# Mutating a nanobody against a YdcF family protein

The target is a YdcF family protein from Sulfobacillus harzensis.

Target sequence: MDMIVILGGADLRARTDFGAHLFHDNLKALVLISGTPQETSTMTRWLTAHGVPDSRQMREAQSYSTWDNARHVGVLLRTMAADTVAVVTSSWHAPRAHAMFARVLRGNEVRLRFCPVPSRTTPWIALLEVLKTTVWLVHRI

Starting nanobody (VHH), numbered sequentially along the chain: DVQLQESGGGLVQAGGSLRLSCAASGSIISLYALGWWRQAPGKEREFVARINRDGRTRLADSVKGRFTISIDSAENTLALQMNRLKPEDTAVYYCFAAAYELYWGQGTQVTVSS

Co-folded model of the target and the binder:
């Protein structure tokens, strides 16, 4: 595992904590934080408090949607020729995030492994994920 | 901020060798990954080689077996040894480094004559 990507959004603390755990199991990895400026600033502080050095943290702070995360992180992964990437997000979000990242990285040698963080799933969260996935598929982004 | 400066480019005959170097303004061993991209005239920039902090390397298929990427921590430089050069290797070569951002050098010209 060469890189750990942490997606901003819901469950930000749980996602960040799990990403820090993966880092301590893979001390050579780079931790890439992707989200809004506020989310990435918060995640940086939490990662540092968990002993992830600043030199091992990369920030992508211009993403306001999961599709933004996929596109912006995808450029970074291609540029660095990343090999194996763990993507940390909430368990209920992982299927939609996976679909978007797979689309962006089609044809690339990067191997993505989605690492779902256990979190509460409600019927409303599940419905929203289905709706957002459907909208994304219809608009062919 | 990381500043990168390439050197070692030039003119070489096909079949020859050339060694590129990239000097970094900060400690190069603290960077996550370092590598090289190149851009031939009229073409898009393409990946050449990358070395990770753990010493793992990846090379583009077009240069495997001919190019070697390495870090000289004593000199704080990244190197690209280019052997058995071909005219198609003619390009501007850019050093890059990954830390909390991606950093690029200004490029050095490599020209391989037939």
């Amino acid at each position: 595992m060469d890189m750990i990507v942490i997606l901003g959004g819901a469950d930000l603390r749980a996602r960040t904590d799990f990403g820090a755990h993966l880092f301590h199991d893979n001390l050579k990895a780079l931790v890439l934080i992707s989200g809004t400026p506020q989310e990435t600033s918060t995640m940086t502080r939490w990662l540092t408090a968990h002993g992830v050095p600043d030199s091992r943290q990369m920030r992508e702070a211009q993403s306001y949607s999961t599709w933004d995360n996929a596109r912006h992180v995808g450029v970074l992964l291609r540029t660095m020729a990343a090999d194996t990437v763990a993507v940390v997000t909430s368990s209920w979000h992982a299927p939609r995030a996976h679909a978007m990242f797979a689309r962006v990285l089609r044809g690339n040698e990067v191997r993505l492994r989605f690492c779902p963080v256990p979190s509460r799933t409600t019927p409303w969260i599940a419905l929203l994920e289905v709706l957002k996935t459907t909208v994304w598929l219809v608009h062919r982004i | 901020d990381v500043q990168l400066q390439e050197s070692g480019g030039g003119l070489v005959q096909a079949g020859g060798s050339l060694r590129l170097s990239c000097a970094a303004s900060g400690s190069i061993i603290s960077l996550y990954a370092l590598g090289w991209w190149r851009q031939a005239p009229g073409k898009e920039r393409e990946f050449v080689a990358r070395i990770n902090r753990d010493g793992r390397t990846r090379l583009a298929d077009s240069v495997k077996g001919r190019f070697t990427i390495s870090i000289d921590s004593a000199e704080n430089t990244l190197a690209l040894q280019m052997n058995r050069l071909k005219p198609e290797d003619t390009a501007v070569y850019y050093c890059f480094a990954a830390a909390y951002e991606l950093y690029w050098g200004q490029g050095t010209q490599v020209t391989v004559s037939s």

All structures and outcomes described here are computed predictions, not measurements, and real binding may differ.

## Step 1: S30A and R50H

Combining S30A in CDR1 with R50H in CDR2 is predicted to be very harmful. In the parent, binder S30 has no stable contact with the target, whereas R50 hydrogen-bonds to the backbone of target M80 and A81 and forms a salt bridge with target D83.

The mutant cannot be placed reliably on the target. Histidine is shorter than arginine and usually neutral, which makes R50H the likelier cause, although this step does not separate the mutations. The starting design remains the parent.

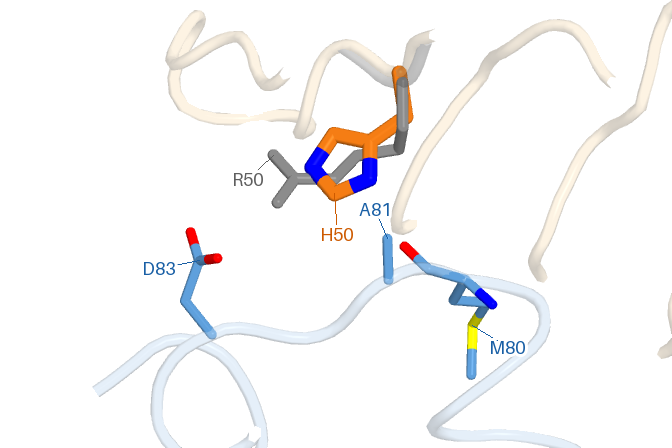
R50H near target M80, A81 and D83, with the variant laid onto the parent's pose, the old side chain in gray, the new one in orange and target residues in blue. Only one of the repeated predictions is pictured each time, with dashes for its possible hydrogen bonds; the description keeps to bonds found in a majority of the models.

## Step 2: Y32N, R53D and R56G

With Y32N in CDR1 and R53D and R56G in CDR2, the modelled interface deteriorates sharply. The parent's Y32 hydrogen-bonds to the backbone of target D2 and rests against target M3 and L30. Binder R56 forms salt bridges with target D2 and D83, while binder R53 sits near the like charge of target R56.

No dependable pose emerges for the mutant. Reversing the charge at position 53 could relieve repulsion, but losing both an aromatic ring and a salt-bridging side chain may outweigh that benefit. All three mutations are dropped.

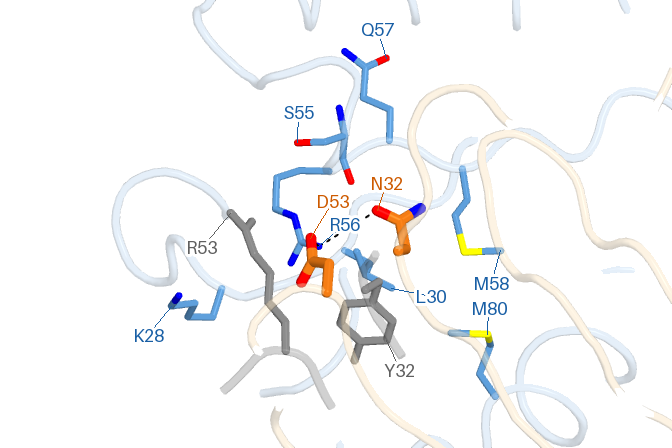
Y32N and R53D, with target residues including K28, L30, R56 and M80.

## Step 3: R50H

On its own, R50H is predicted to be very harmful. The parent's links from R50 to target M80, A81 and D83 again give way to an uncertain pose, so S30A is not needed to explain step 1.

Arginine carries a positive charge and several hydrogen-bond donors at the end of a long chain. That probably lets it serve backbone carbonyls and an acidic side chain together, as histidine cannot. R50 stays.

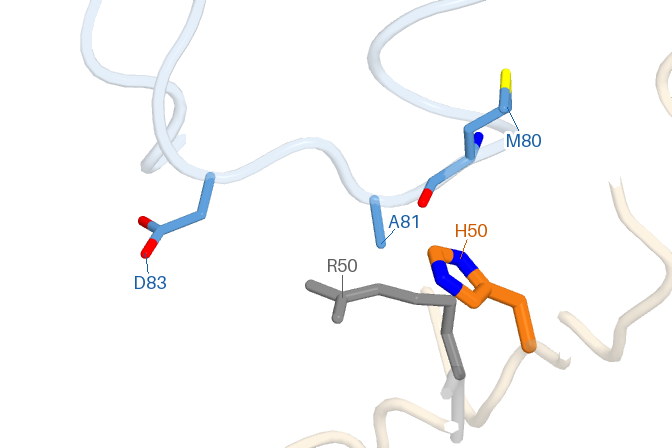
R50H beside target M80, A81 and D83.

## Step 4: Y32R, Y100F and L102T

The modelled interface deteriorates greatly when Y32R is combined with the CDR3 mutations Y100F and L102T. In the parent, Y32 lies against target M3 and L30, Y100 only grazes target Q57, M58 and R59, and L102 nestles among target M58, L76, T79 and M80.

The mutant's position is too uncertain to assign contacts. Both a charged arginine and a small, polar threonine seem poor matches for these largely nonpolar surfaces, but their effects cannot be separated. The parent is unchanged.

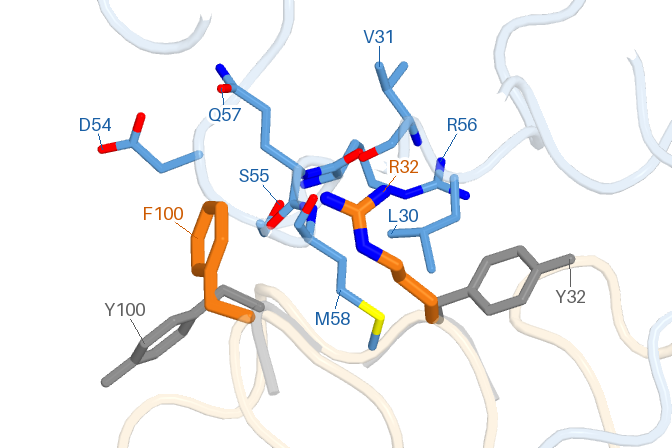
Y32R and Y100F laid onto the parent's pose, with target residues including L30, Q57 and M58.

## Step 5: R53N

R53N is predicted to be helpful. The old CDR2 arginine holds a positive charge close to target R56, while the new asparagine only brushes target K28 and R56.

Since no substantial contact appears, the gain probably comes from removing repulsion beside this basic patch. A mutation can therefore help simply by taking away an unfavorable interaction. The R53N design becomes the parent.

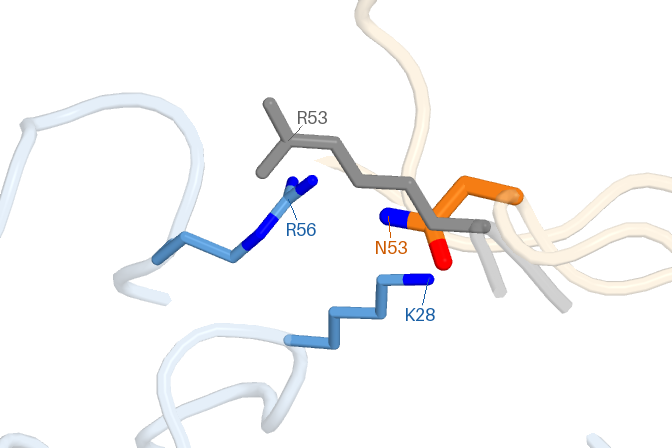
R53N next to target K28 and R56.

## Step 6: Y32I and Y100F

Pairing Y32I with Y100F makes the modelled interface deteriorate severely. In this parent, Y32 hydrogen-bonds to the backbone of target D2 and contacts target M3, L30 and M80. I32 has no hydroxyl, lacks that bond and lies against target L30, Q57 and M58. Binder F100 keeps the backbone-to-backbone hydrogen bond that Y100 makes with target R59, and adds packing there.

Elsewhere, binder R50 gains packing against target M80, and binder N53 gains a hydrogen bond to target R56. However, R50 loses its bonds to target A81 and D83, and binder F96 loses contact with target M80. The new contacts apparently do not make up for the losses, and neither mutation is kept.

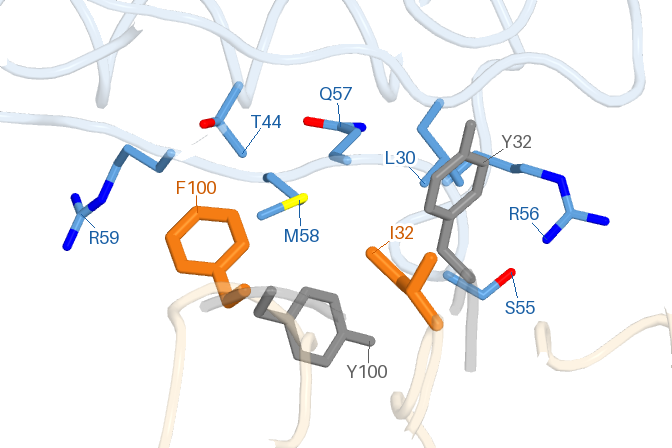
Y32I and Y100F, with target residues including L30, Q57, M58 and R59.

## Step 7: R50L

The prediction for R50L is strongly harmful. Leucine's side chain can reproduce neither the hydrogen bonds to the backbone of target M80 and A81 nor the salt bridge to target D83, and the mutant finds no convincing pose.

Although methionine and alanine are nonpolar, R50 bonds to their polar backbone, which may be why a hydrophobic replacement does not suit. The parent keeps its arginine.

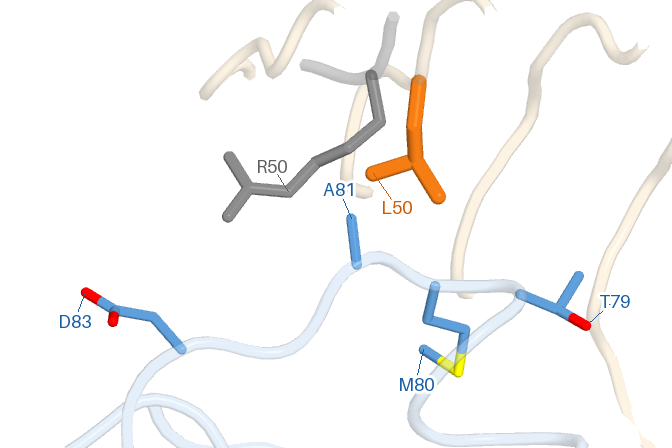
R50L with target T79, M80, A81 and D83.

## Step 8: A99F

A99F in CDR3 is predicted to be harmful, though less so than the previous mutation. The parent's alanine makes only glancing contact with target L30, Q57 and M58. Phenylalanine reaches target S55, but binder Y32 loses its packing against target M80.

A ring against a small polar residue may be a poor trade for that nonpolar contact. A99 is retained.

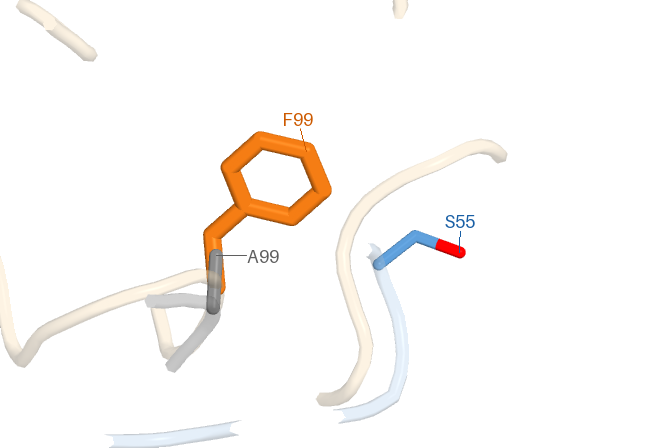
A99F beside target S55.

## Step 9: L102M

With L102M, the modelled interface deteriorates sharply. Binder L102 fits against target M58, L76, T79 and M80, whereas the methionine variant has no reliable placement.

Both side chains are hydrophobic, so nonpolar character alone seems insufficient. Leucine's branched shape may fill this site better than a longer, more flexible chain. L102 stays in the parent.

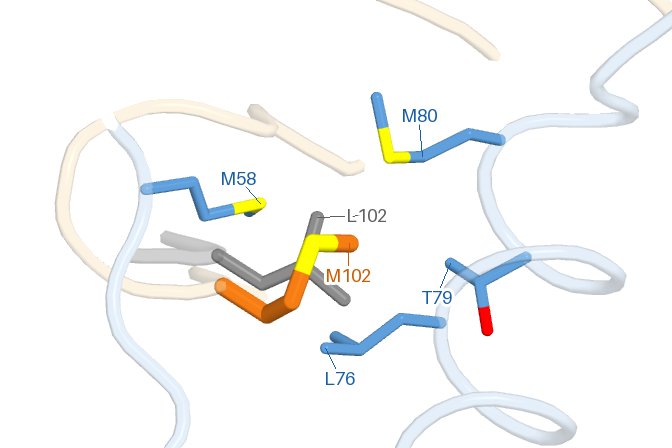
L102M among target M58, L76, T79 and M80.

## Step 10: A99W

A99W is predicted to be very harmful. Where the alanine skims target L30, Q57 and M58, the much larger tryptophan only grazes target M58. Binder Y32 meanwhile gives up its hydrogen bond to target D2 and its packing with target M3 and M80, and contacts target Q57 and M58 instead.

Together with A99F, this suggests that bulk at position 99 disturbs CDR1 while adding little of its own. The mutation is discarded.

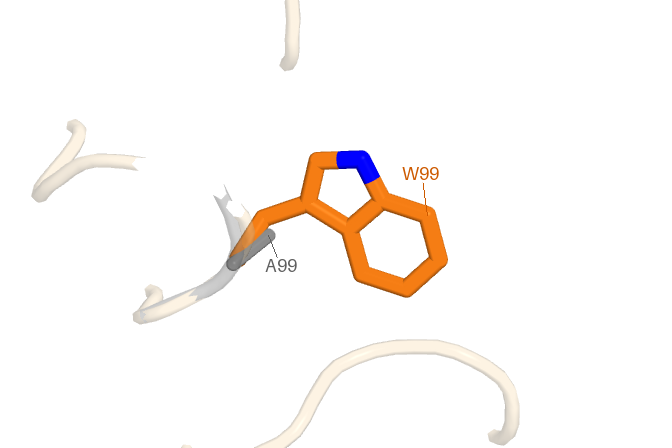
A99W, with the parent laid onto the new pose and no target residue close enough to draw.

## Step 11: R58N

The CDR2 mutation R58N causes a large deterioration in the modelled interface. The parent's R58 rests on target A81, hydrogen-bonds to the backbone of target A82 and forms salt bridges with target D83 and E109. N58 makes no lasting contact.

The nanobody also shifts. Its Y32 leaves target D2 and M3 for a hydrogen bond to the backbone of target S55. Its framework residue W37 loses the bond to the backbone of target T79 and gains packing with target V75 and R78. A long, positive side chain at position 58 thus appears to help hold the pose, and R58N is not kept.

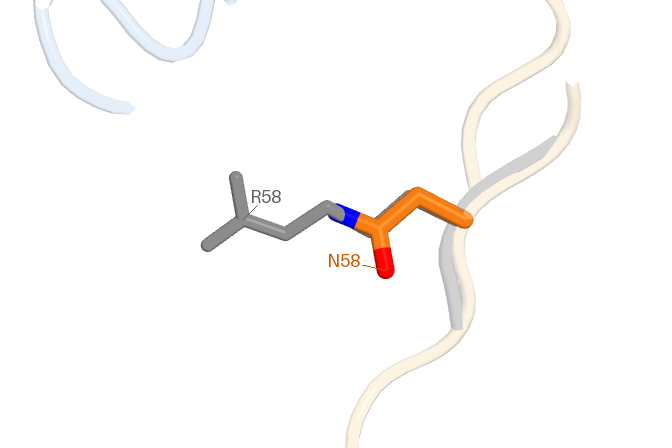
R58N, with the parent superimposed on the new pose and no target residue near enough to show.

## Step 12: R50S and E101D

Together, R50S and the CDR3 mutation E101D are predicted to be very harmful. In the parent, R50 bonds to target M80, A81 and D83, while E101 has only marginal contact with target M58. The mutant yields no trustworthy pose.

Given steps 3 and 7, the short, uncharged serine is the likelier cause, although E101D is not tested alone. Both are dropped.

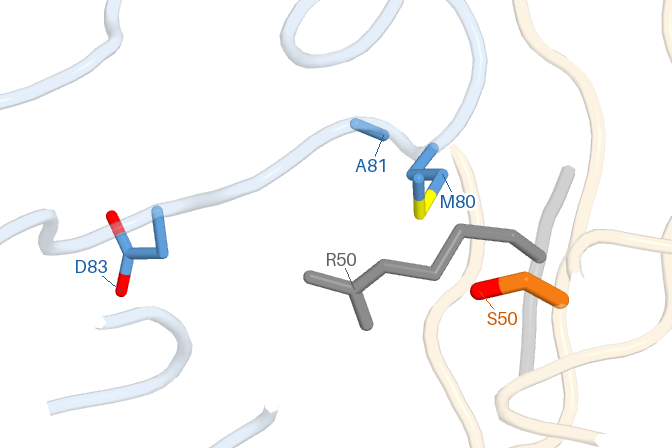
R50S near target M80, A81 and D83.

## Step 13: A33K, R58K and Y100D

The modelled interface improves with A33K, R58K and Y100D. In CDR1, A33 has no persistent contact, but K33 reaches the backbone of target D2 with a hydrogen bond and lies against target D2 and M3. Binder K58 keeps the salt bridge to target E109 while giving up the arginine's contacts with target A81, A82 and D83.

Binder D100 loses the backbone hydrogen bond to target R59 and only skims that part of the surface. Binder Y32 also loses its packing with target M80.

The new contacts at position 33 may offset these losses, but no single mutation can be credited. Unlike asparagine, lysine preserves charge and much of the reach at position 58, which could explain why it is tolerated. All three mutations join R53N in the new parent.

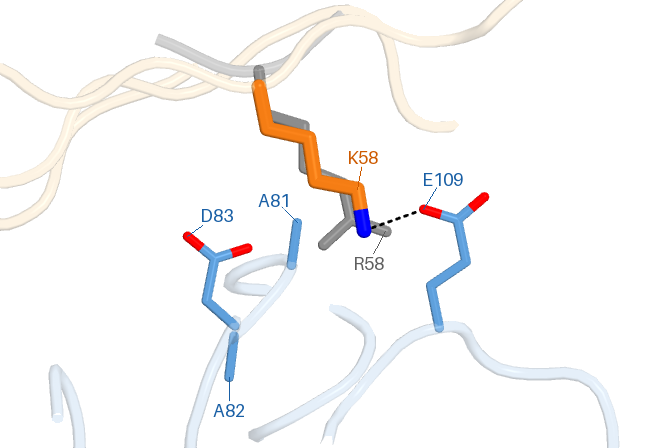
R58K with target A81, A82, D83 and E109.

## Step 14: R50W and L102A

Introducing R50W with L102A is predicted to be very harmful. The parent's R50 bonds to the backbone of target A81 and pairs with target D83, and its L102 still sits against target M58, L76, T79 and M80. The mutant cannot be positioned with confidence.

Tryptophan removes the charge at one site and alanine removes most of the nonpolar bulk at the other. Either could account for the result, and neither is carried forward.

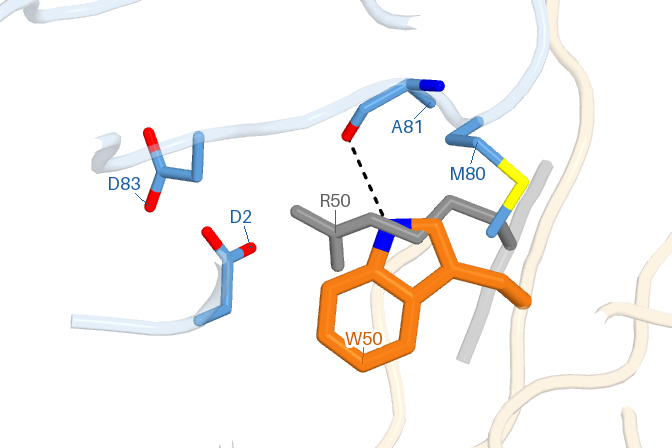
R50W near target D2, M80, A81 and D83.

## Step 15: Y32H and K33S

With the neighboring CDR1 mutations Y32H and K33S, the modelled interface improves. In this parent, Y32 no longer holds a stable contact, and K33 supplies the hydrogen bond to the backbone of target D2. In the mutant, H32 takes over that bond and lies against target A29 and L30. S33 gives up the lysine's packing with target D2 and M3 and just grazes target M80.

Binder R50 also regains its hydrogen bond to the backbone of target M80, and binder R56 its salt bridge with target D83. The smaller pair may let CDR1 and CDR2 settle onto the target together, though the individual contributions are unknown. Both mutations are kept.

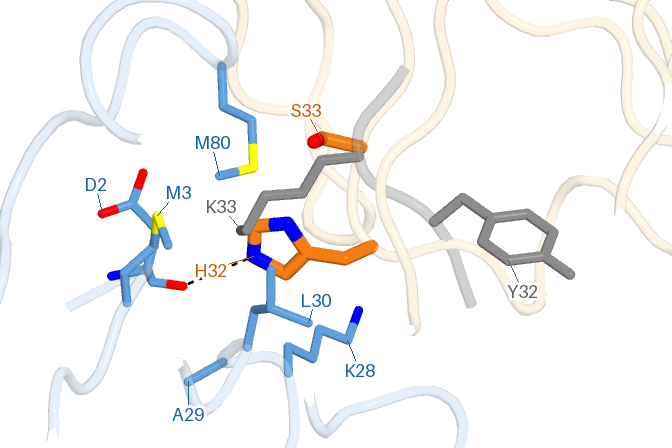
Y32H and K33S, with target residues including D2, M3, A29, L30 and M80.

## The resulting design: Y32H, A33S, R53N, R58K and Y100D

The best design overall comes from step 15. Its interface is confidently modelled and greatly improved over that of the starting nanobody.

Final sequence: DVQLQESGGGLVQAGGSLRLSCAASGSIISLHSLGWWRQAPGKEREFVARINNDGRTKLADSVKGRFTISIDSAENTLALQMNRLKPEDTAVYYCFAAADELYWGQGTQVTVSS

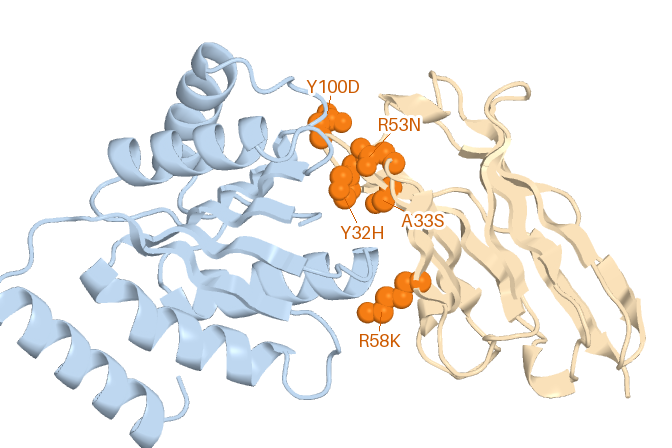
The whole final complex, with the target in pale blue, the binder in pale orange and side chains that differ from the start as orange spheres.

## What this target wants from a binder

The predictions favor nonpolar packing around target T79, M80 and A81. Binder W37 and W104 lie against T79, with W37 also bonding to its backbone, while binder F96 and A98 cover M80 and binder F47 meets A81. Leucine is favored at binder position 102, where even methionine is predicted to be very harmful.

Positive CDR2 side chains are favored opposite the target's acidic residues. In the final model, binder R50 pairs with target D2 and bonds to the backbone of target M80 and A81, binder R56 pairs with target D83, and binder K58 with target E109. Every tested design lacking R50 fares much worse, whereas position 58 appears to accept arginine or lysine but not asparagine. Position 53 instead faces the basic target residues K28 and R56, and there neutral asparagine is preferred to arginine.

In CDR1, the favored designs keep a hydrogen-bond donor within reach of the backbone of target D2, with H32 beside a small S33 the best combination tried. The predictions argue against replacing R50 or L102, removing the charge at position 58, or putting a large aromatic side chain at position 99.